# Recognition of a Eubacteriales domain by a helical minibinder

The target is a domain of unknown function from Eubacteriales, annotated from an E. rectale gene description.

Target sequence: MNFELLKKNLISVIKESQIKLGYESMSFGVNYVTPSLLHLLKGADENNLDDVLYEFCEKYEDVFGSIEIAKTQSGYRLTVPAKGVDYVYSTYDDSDFLVRFIKEIRNPLATIESIIDVFKSFSNDVHIEKTENGEFDYLVYFENGEPDEFWYCIDTEDLGMTYHRFMKDDYLDFDFR

Starting binder, 70 residues: SEEEVEIYKKAIEELEKEEEKYPENSFRKKALKQAIAILKEELEKGEVSKNNVLSVLVEYTGLDILPKVL

Folding the sequences together gives this model.
């Protein structure tokens, strides 16, 4: 099993929270819907997903500590203990896309162009779509999944700029245009 | 704890207020409904944790609601 996509996603979610809310050395739960887990764990299916998740947790116990797996109505919650949360904090780097992106979103002088420039400084393959749905103004994501596979909805009509990011597989039945 | 239960109740209340602002076929409404369902399930099971509330708010809302909850 290739576990790098899930490892990367888990770190990114915890890191996003640390950048936005601050760091605390305590456990942190991350919720995944089944379709997103099946994408992140290529080769898994609904019949063996439990076993694959336990294999993931065992493989990275020296990094994250003992992750707790709980089944939920829509998928699973992975609860990372303080050791793993501490590990994610230790990887903080001002040059990471997520740090640069959140800093620019929070910049009162930011424009959609300056936000897009952040994406383009990390990839030549950036999807940019202006939307007309009345909920957000732009859909932006990395076409090849590097540095991450999140889809970013950016709203420029509020007081300042805001965003919400998600895995495409979280909302397979929804049209984002 | 009683404090964590109150954080859940406050978060659910604020998410429900925000969810009502959106039409039925809205992406934001769907995401908020998922967040509400997760927190209600955790509260019902007695599996309350402040950090789980924060995780749900980060994952599903883009954090615009967070100052109102805390």
């Amino acid at each position: 099993m290739n576990f790098e996509l899930l490892k990367k996603n888990l770190i990114s979610v915890i890191k996003e929270s640390q950048i936005k809310l601050g760091y605390e050395s305590m456990s942190f739960g991350v919720n995944y819907v089944t379709p997103s887990l099946l994408h992140l764990l290529k080769g898994a299916d609904e019949n063996n997903l439990d076993d694959v998740l336990y294999e993931f947790c065992e493989k990275y116990e020296d990094v994250f500590g003992s992750i707790e797996i709980a089944k939920t109505q829509s998928g699973y919650r992975l609860t990372v203990p303080a050791k793993g949360v501490d590990y994610v904090y230790s990887t903080y780097d001002d040059s990471d896309f997520l740090v640069r992106f959140i800093k620019e979103i929070r910049n009162p002088l930011a424009t959609i162009e300056s936000i897009i420039d952040v994406f383009k400084s990390f990839s030549n393959d950036v999807h940019i779509e202006k939307t007309e749905n009345g909920e957000f103004d732009y859909l932006v994501y990395f076409e090849n999944g590097e540095p991450d596979e999140f889809w970013y909805c950016i709203d420029t009509e509020d007081l300042g700029m805001t965003y919400h990011r998600f895995m495409k597989d979280d909302y397979l039945d929804f049209d984002f245009r | 704890s009683e404090e964590e239960v109150e954080i859940y109740k406050k978060a659910i209340e604020e998410l429900e207020k925000e969810e009502e602002k959106y039409p039925e076929n809205s992406f934001r409404k769907k995401a908020l409904k998922q967040a509400i369902a997760i927190l209600k399930e955790e509260l019902e099971k007695g599996e309350v944790s402040k950090n789980n509330v924060l995780s749900v708010l980060v994952e599903y809302t883009g954090l615009d609601i967070l100052p109102k909850v805390l």

The site includes a target helix bearing V13, K20 and L21, a strand running through F28, G29 and N31, and an aromatic patch formed by H164, F166, Y171, F174 and F176. The target also presents acidic E135 and D155 and basic R77 and R106.

All structures and outcomes here are computed, so experiments might show otherwise. Each step modifies the running best, initially the starting binder, and is compared with it.

## 1. S55R

Binder S55, in helix 3, rests against target F28 and hydrogen-bonds to the G29 backbone. S55R gives a far worse predicted binder and is dropped. Arginine keeps both contacts, but others disappear, including the salt bridge from binder K30 to target D173. Its bulk may shift the binder's seating.

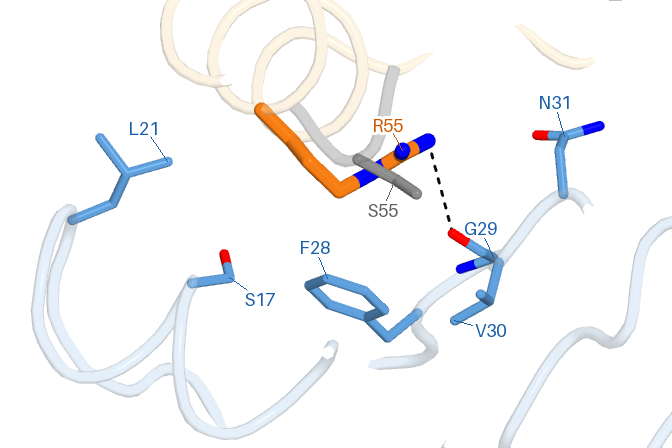
S55R, with the old side chain gray, the new one orange, and target residues including F28, G29 and N31 blue. The close-ups each come from a single predicted structure, whose polar contacts are dashed; the text goes by what most predictions agree on, which may be fewer bonds.

## 2. I38Y+E42N

In binder helix 2, I38 touches target N31 and E42 forms a salt bridge with target R77. If I38Y+E42N is introduced, the predicted verdict is severe impairment, and the pair is discarded. No reliable bound arrangement emerges. Crowding by tyrosine is plausible, but the changes cannot be separated.

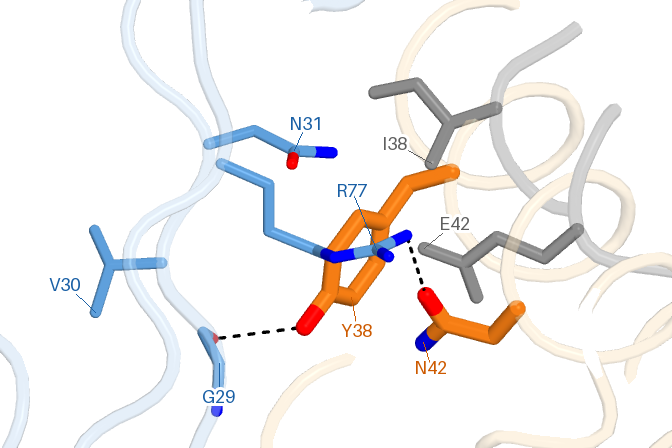
I38Y+E42N with target G29, V30, N31 and R77.

## 3. F27E+V58M

Binder F27 lies against the target's aromatic patch, and binder V58 against target E16, S17 and L21. The computed binding outlook for F27E+V58M is strongly negative, so neither stays. The binder's placement becomes uncertain. Putting a carboxylate among aromatic rings is probably costly, though methionine may contribute.

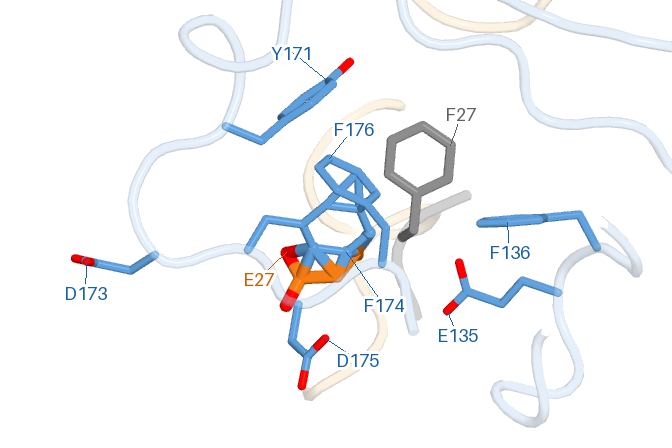
F27E with target E135, Y171, F174 and F176.

## 4. E59Q

Binder E59, in helix 3, touches target V13 and makes backbone-mediated hydrogen bonds with N31 and H164. E59Q yields a better predicted binder and becomes the running best. The contacts are unchanged and do not explain the gain, although a neutral amide may be easier to shield from water than a carboxylate.

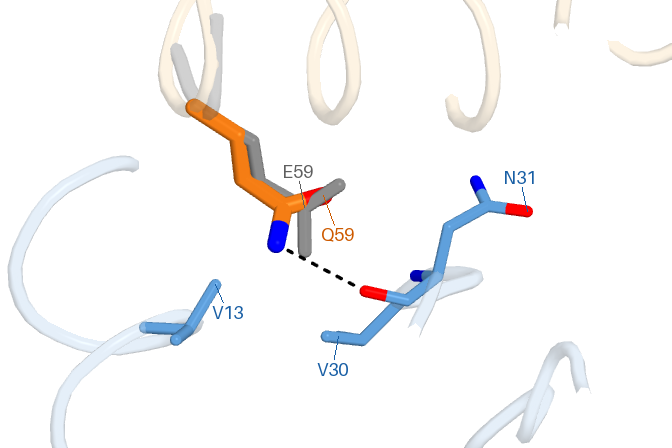
E59Q with target V13, V30 and N31.

## 5. S55Y

Tyrosine replaces the binder serine that meets target F28 and G29. With S55Y, binding is expected to weaken, and serine stays. The ring reaches target V13, F28, V30 and N31, trading the G29 hydrogen bond for one to the N31 backbone. Together with S55R, this suggests that the position suits a small residue.

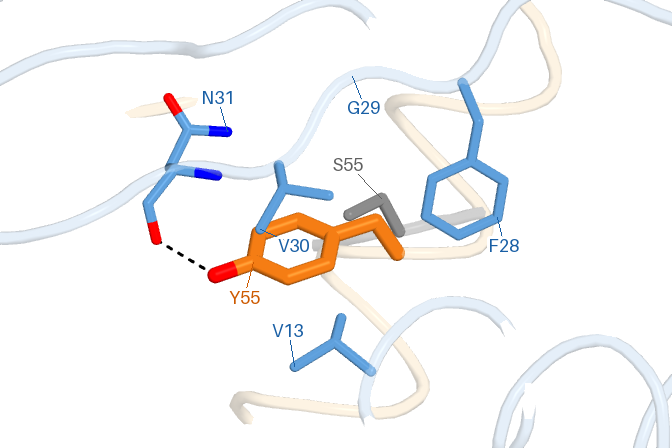
S55Y with target V13, F28, G29, V30 and N31.

## 6. R28K

Binder R28, in helix 2, hydrogen-bonds with target E135 and pairs with D155. The modelled outlook for R28K is about neutral, and the running best keeps arginine. Lysine preserves the hydrogen bonds and salt bridge, suggesting that either long cation serves this acidic spot.

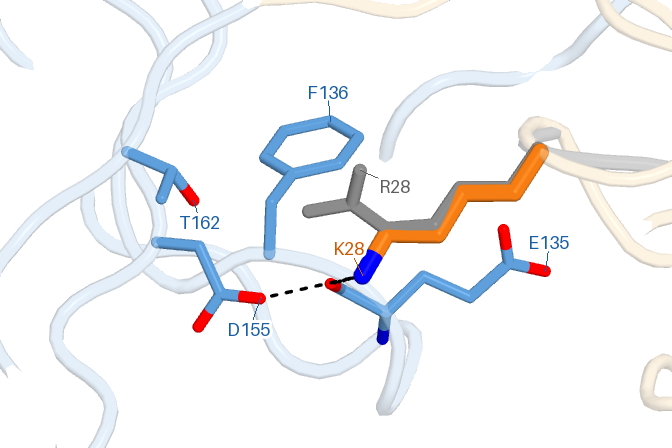
R28K with target E135, F136 and D155.

## 7. P67R

Binder P67, in helix 4, has no persistent contact with the target. P67R gives a better predicted binder and is carried forward. Arginine finds no lasting partner at this stage either, so contacts offer no explanation. Removing proline may favor the helix.

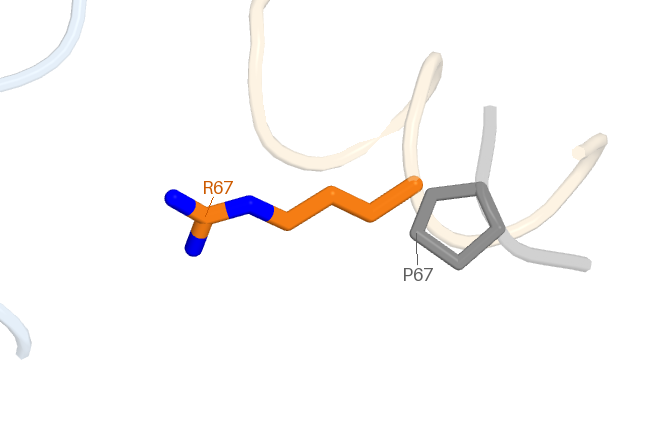
P67R, with no target residue near enough to be drawn.

## 8. N52K

Binder N52, in helix 3, hydrogen-bonds to the backbone of target G29. If N52K is introduced, predicted binding falls sharply, so asparagine remains. Lysine lies against target R77 instead, while binder E41 and K45 lose contacts along target K71 to Q73. Both the missing hydrogen bond and charge repulsion could be responsible.

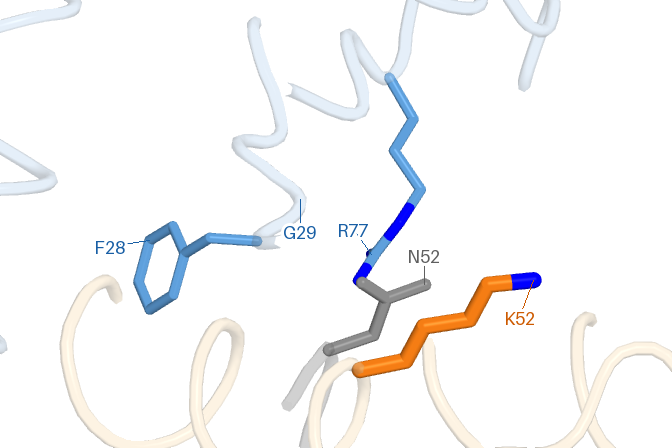
N52K with target F28, G29 and R77.

## 9. N51H+D64E

Binder N51 hydrogen-bonds to the target S27 backbone, while binder D64 grazes target T162. The computed outlook for N51H+D64E is negative, and both are set aside. Histidine exchanges that bond for contact with target M26, glutamate has no regular partner, and binder Q59 loses its bond to target H164. The lost bonds may matter, but neither change is tested alone.

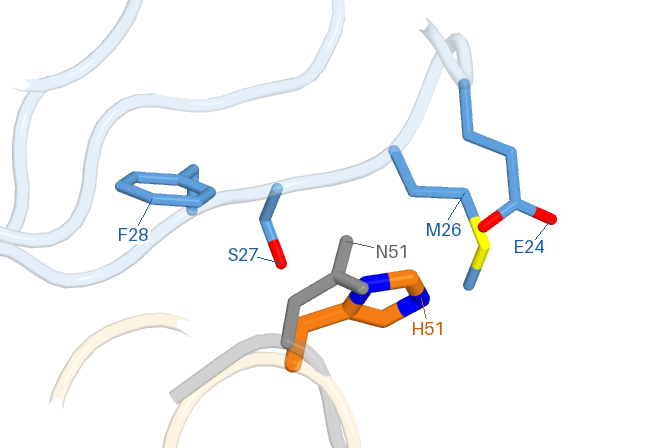
N51H with target E24, M26, S27 and F28.

## 10. Y60S

Binder Y60, in helix 3, lightly brushes target N31, V33, H164 and Y171. Y60S makes a worse predicted binder and is not kept. Serine retains only a faint contact with H164, suggesting that even a loosely fitted ring fills useful space.

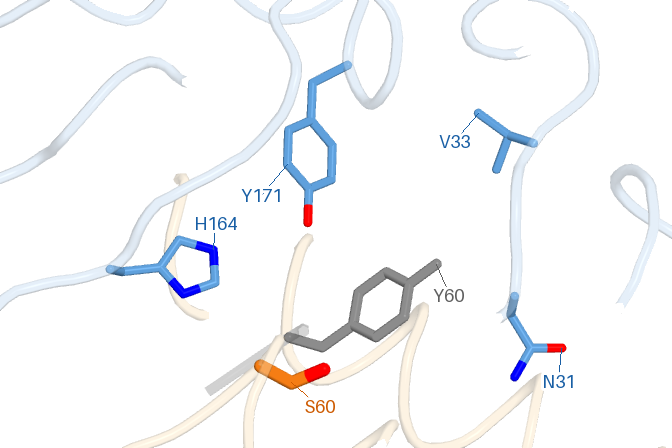
Y60S with target N31, V33, H164 and Y171.

## 11. R28I

Isoleucine replaces the binder arginine that engages target E135 and D155. With R28I, the predicted verdict is major impairment, and arginine stays. Isoleucine touches E135 but forms neither the hydrogen bonds nor the salt bridge. Since lysine is tolerated, positive charge with sufficient reach appears to be the requirement.

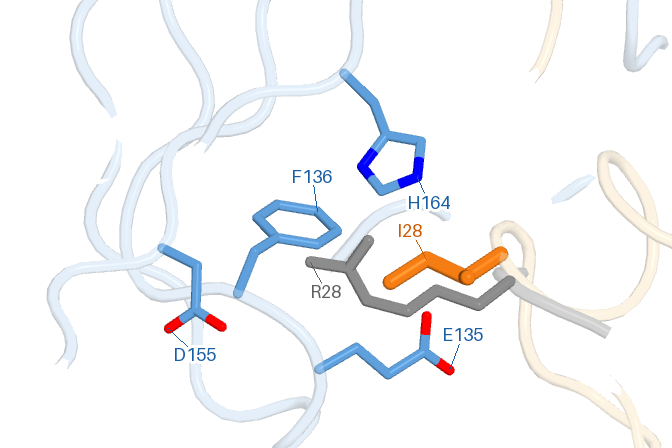
R28I with target E135, F136, D155 and H164.

## 12. F27K

Binder F27 nestles in the target's aromatic patch while its backbone bonds to target E135. The modelled outlook for F27K is strongly negative, and phenylalanine is retained. The complex has no dependable geometry. This single change supports the inference that the patch needs a nonpolar partner.

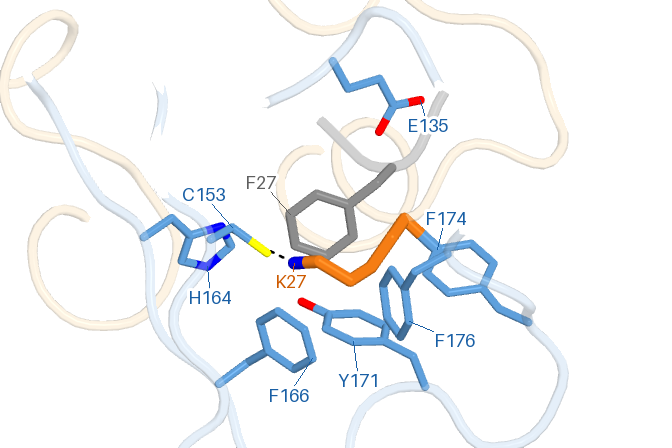
F27K with target H164, F166, Y171, F174 and F176.

## 13. Y60E

Glutamate replaces the binder tyrosine that skims target N31, V33, H164 and Y171. Y60E gives a worse predicted binder and is dropped. The new residue hydrogen-bonds to Y171 and, through its backbone, to H164. These bonds apparently cannot compensate for the ring, which Y60S also removes.

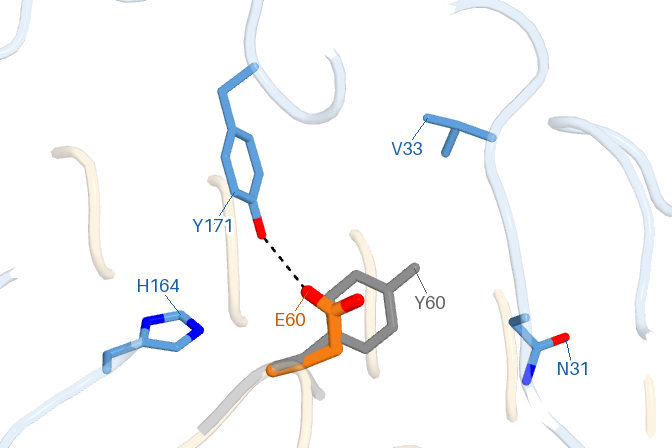
Y60E with target N31, V33, H164 and Y171.

## 14. Y8E+E42Q

Binder Y8, in helix 1, has no sustained target contact, whereas binder E42 pairs with target R77. If Y8E+E42Q is introduced, predicted binding is about the same, and the running best stands. Binder E8 remains unengaged, and Q42 only grazes target N31 and R77. The salt bridge thus seems dispensable, casting suspicion on I38Y in step 2 without isolating it.

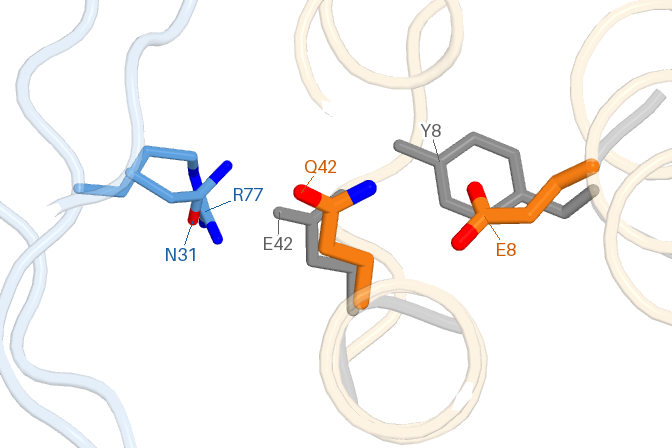
Y8E+E42Q with target N31 and R77.

## 15. N25G+L63D

Binder loop residue N25 just reaches target F174, and binder L63, in helix 4, brushes target K20 and Y163. The computed outlook for N25G+L63D is positive, and both join the running best. Aspartate forms salt bridges with target K20 and R106 and a backbone-to-backbone hydrogen bond with Y163, while glycine makes only marginal contacts. Charge complementarity is a plausible reason, but glycine could also ease the loop's conformation, so credit belongs to the pair.

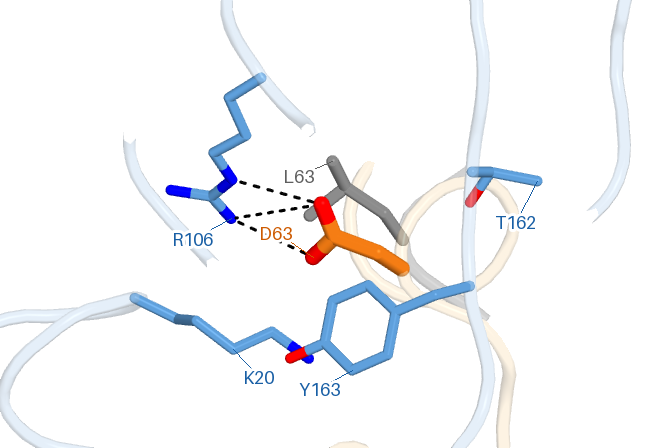
L63D with target K20, R106, T162 and Y163.

## 16. L32H

Binder L32, in helix 2, has no stable partner on the target. L32H produces a far worse predicted binder and is rejected. Histidine has none either, yet binder Q34, Y60 and D63 lose contacts with target Y171, N31 and K20, respectively. Leucine may support the internal packing that aligns the binder's helices.

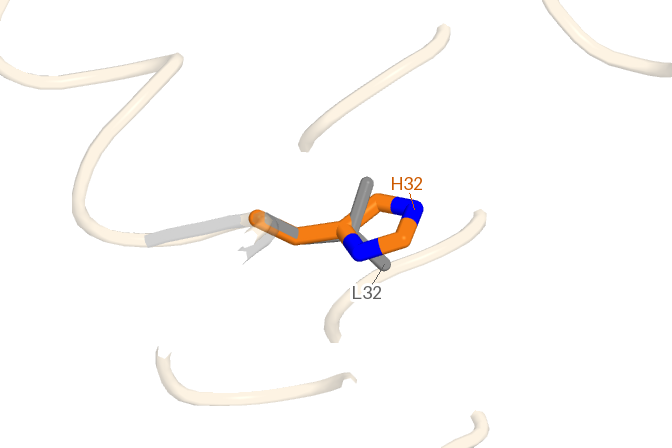
L32H, with no target residue close enough to appear.

## 17. L66A

Binder L66, in helix 4, leans on target L21. With L66A, binding is expected to suffer, so leucine stays. Alanine scarcely reaches L21, and binder Y60, D63 and D64 also lose contacts. The larger nonpolar side chain probably holds this end of the binder in place.

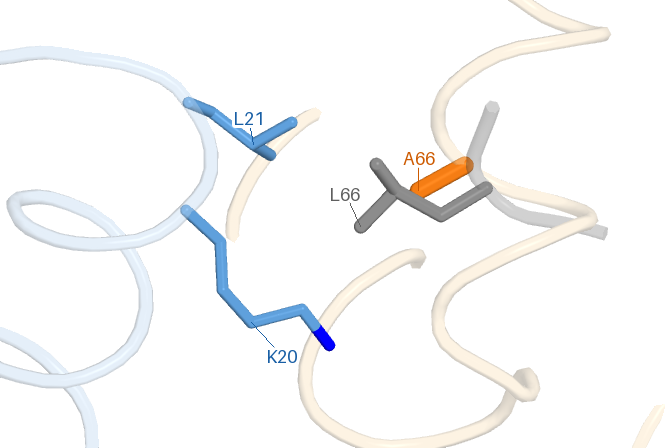
L66A with target K20 and L21.

## The resulting design

The overall best comes from step 15 and carries N25G+E59Q+L63D+P67R. Its predicted binding is far better than that of the starting design.

Final sequence: SEEEVEIYKKAIEELEKEEEKYPEGSFRKKALKQAIAILKEELEKGEVSKNNVLSVLVQYTGDDILRKVL

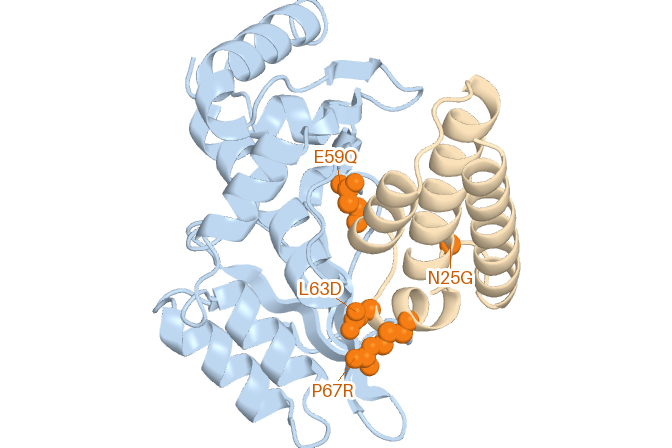
The final complex, with the target pale blue, the binder pale orange, and side chains that differ from the start as orange spheres.

## What the target wants from a binder

The predictions favor phenylalanine at binder position 27 against the target's aromatic patch, and arginine or lysine at 28 beside target E135 and D155. Along the backbone of target S27 to G29, they favor compact hydrogen-bonding residues: binder N52, S55 and, less certainly, N51. Binder position 59 prefers glutamine to glutamate, and 60 prefers tyrosine to serine or glutamate.

In helix 4, the favored binder places D63 by target K20 and R106, a choice tested only alongside G25, and L66 against target L21. Arginine outperforms proline at binder position 67 for uncertain reasons, even though it ends up beside the like charge of target R106.

The predictions argue against charge at binder position 27, loss of the cation at 28, lysine at 52, bulk at 55 and truncation at 66. They also favor keeping leucine at 32, which appears to support the interface from within the binder.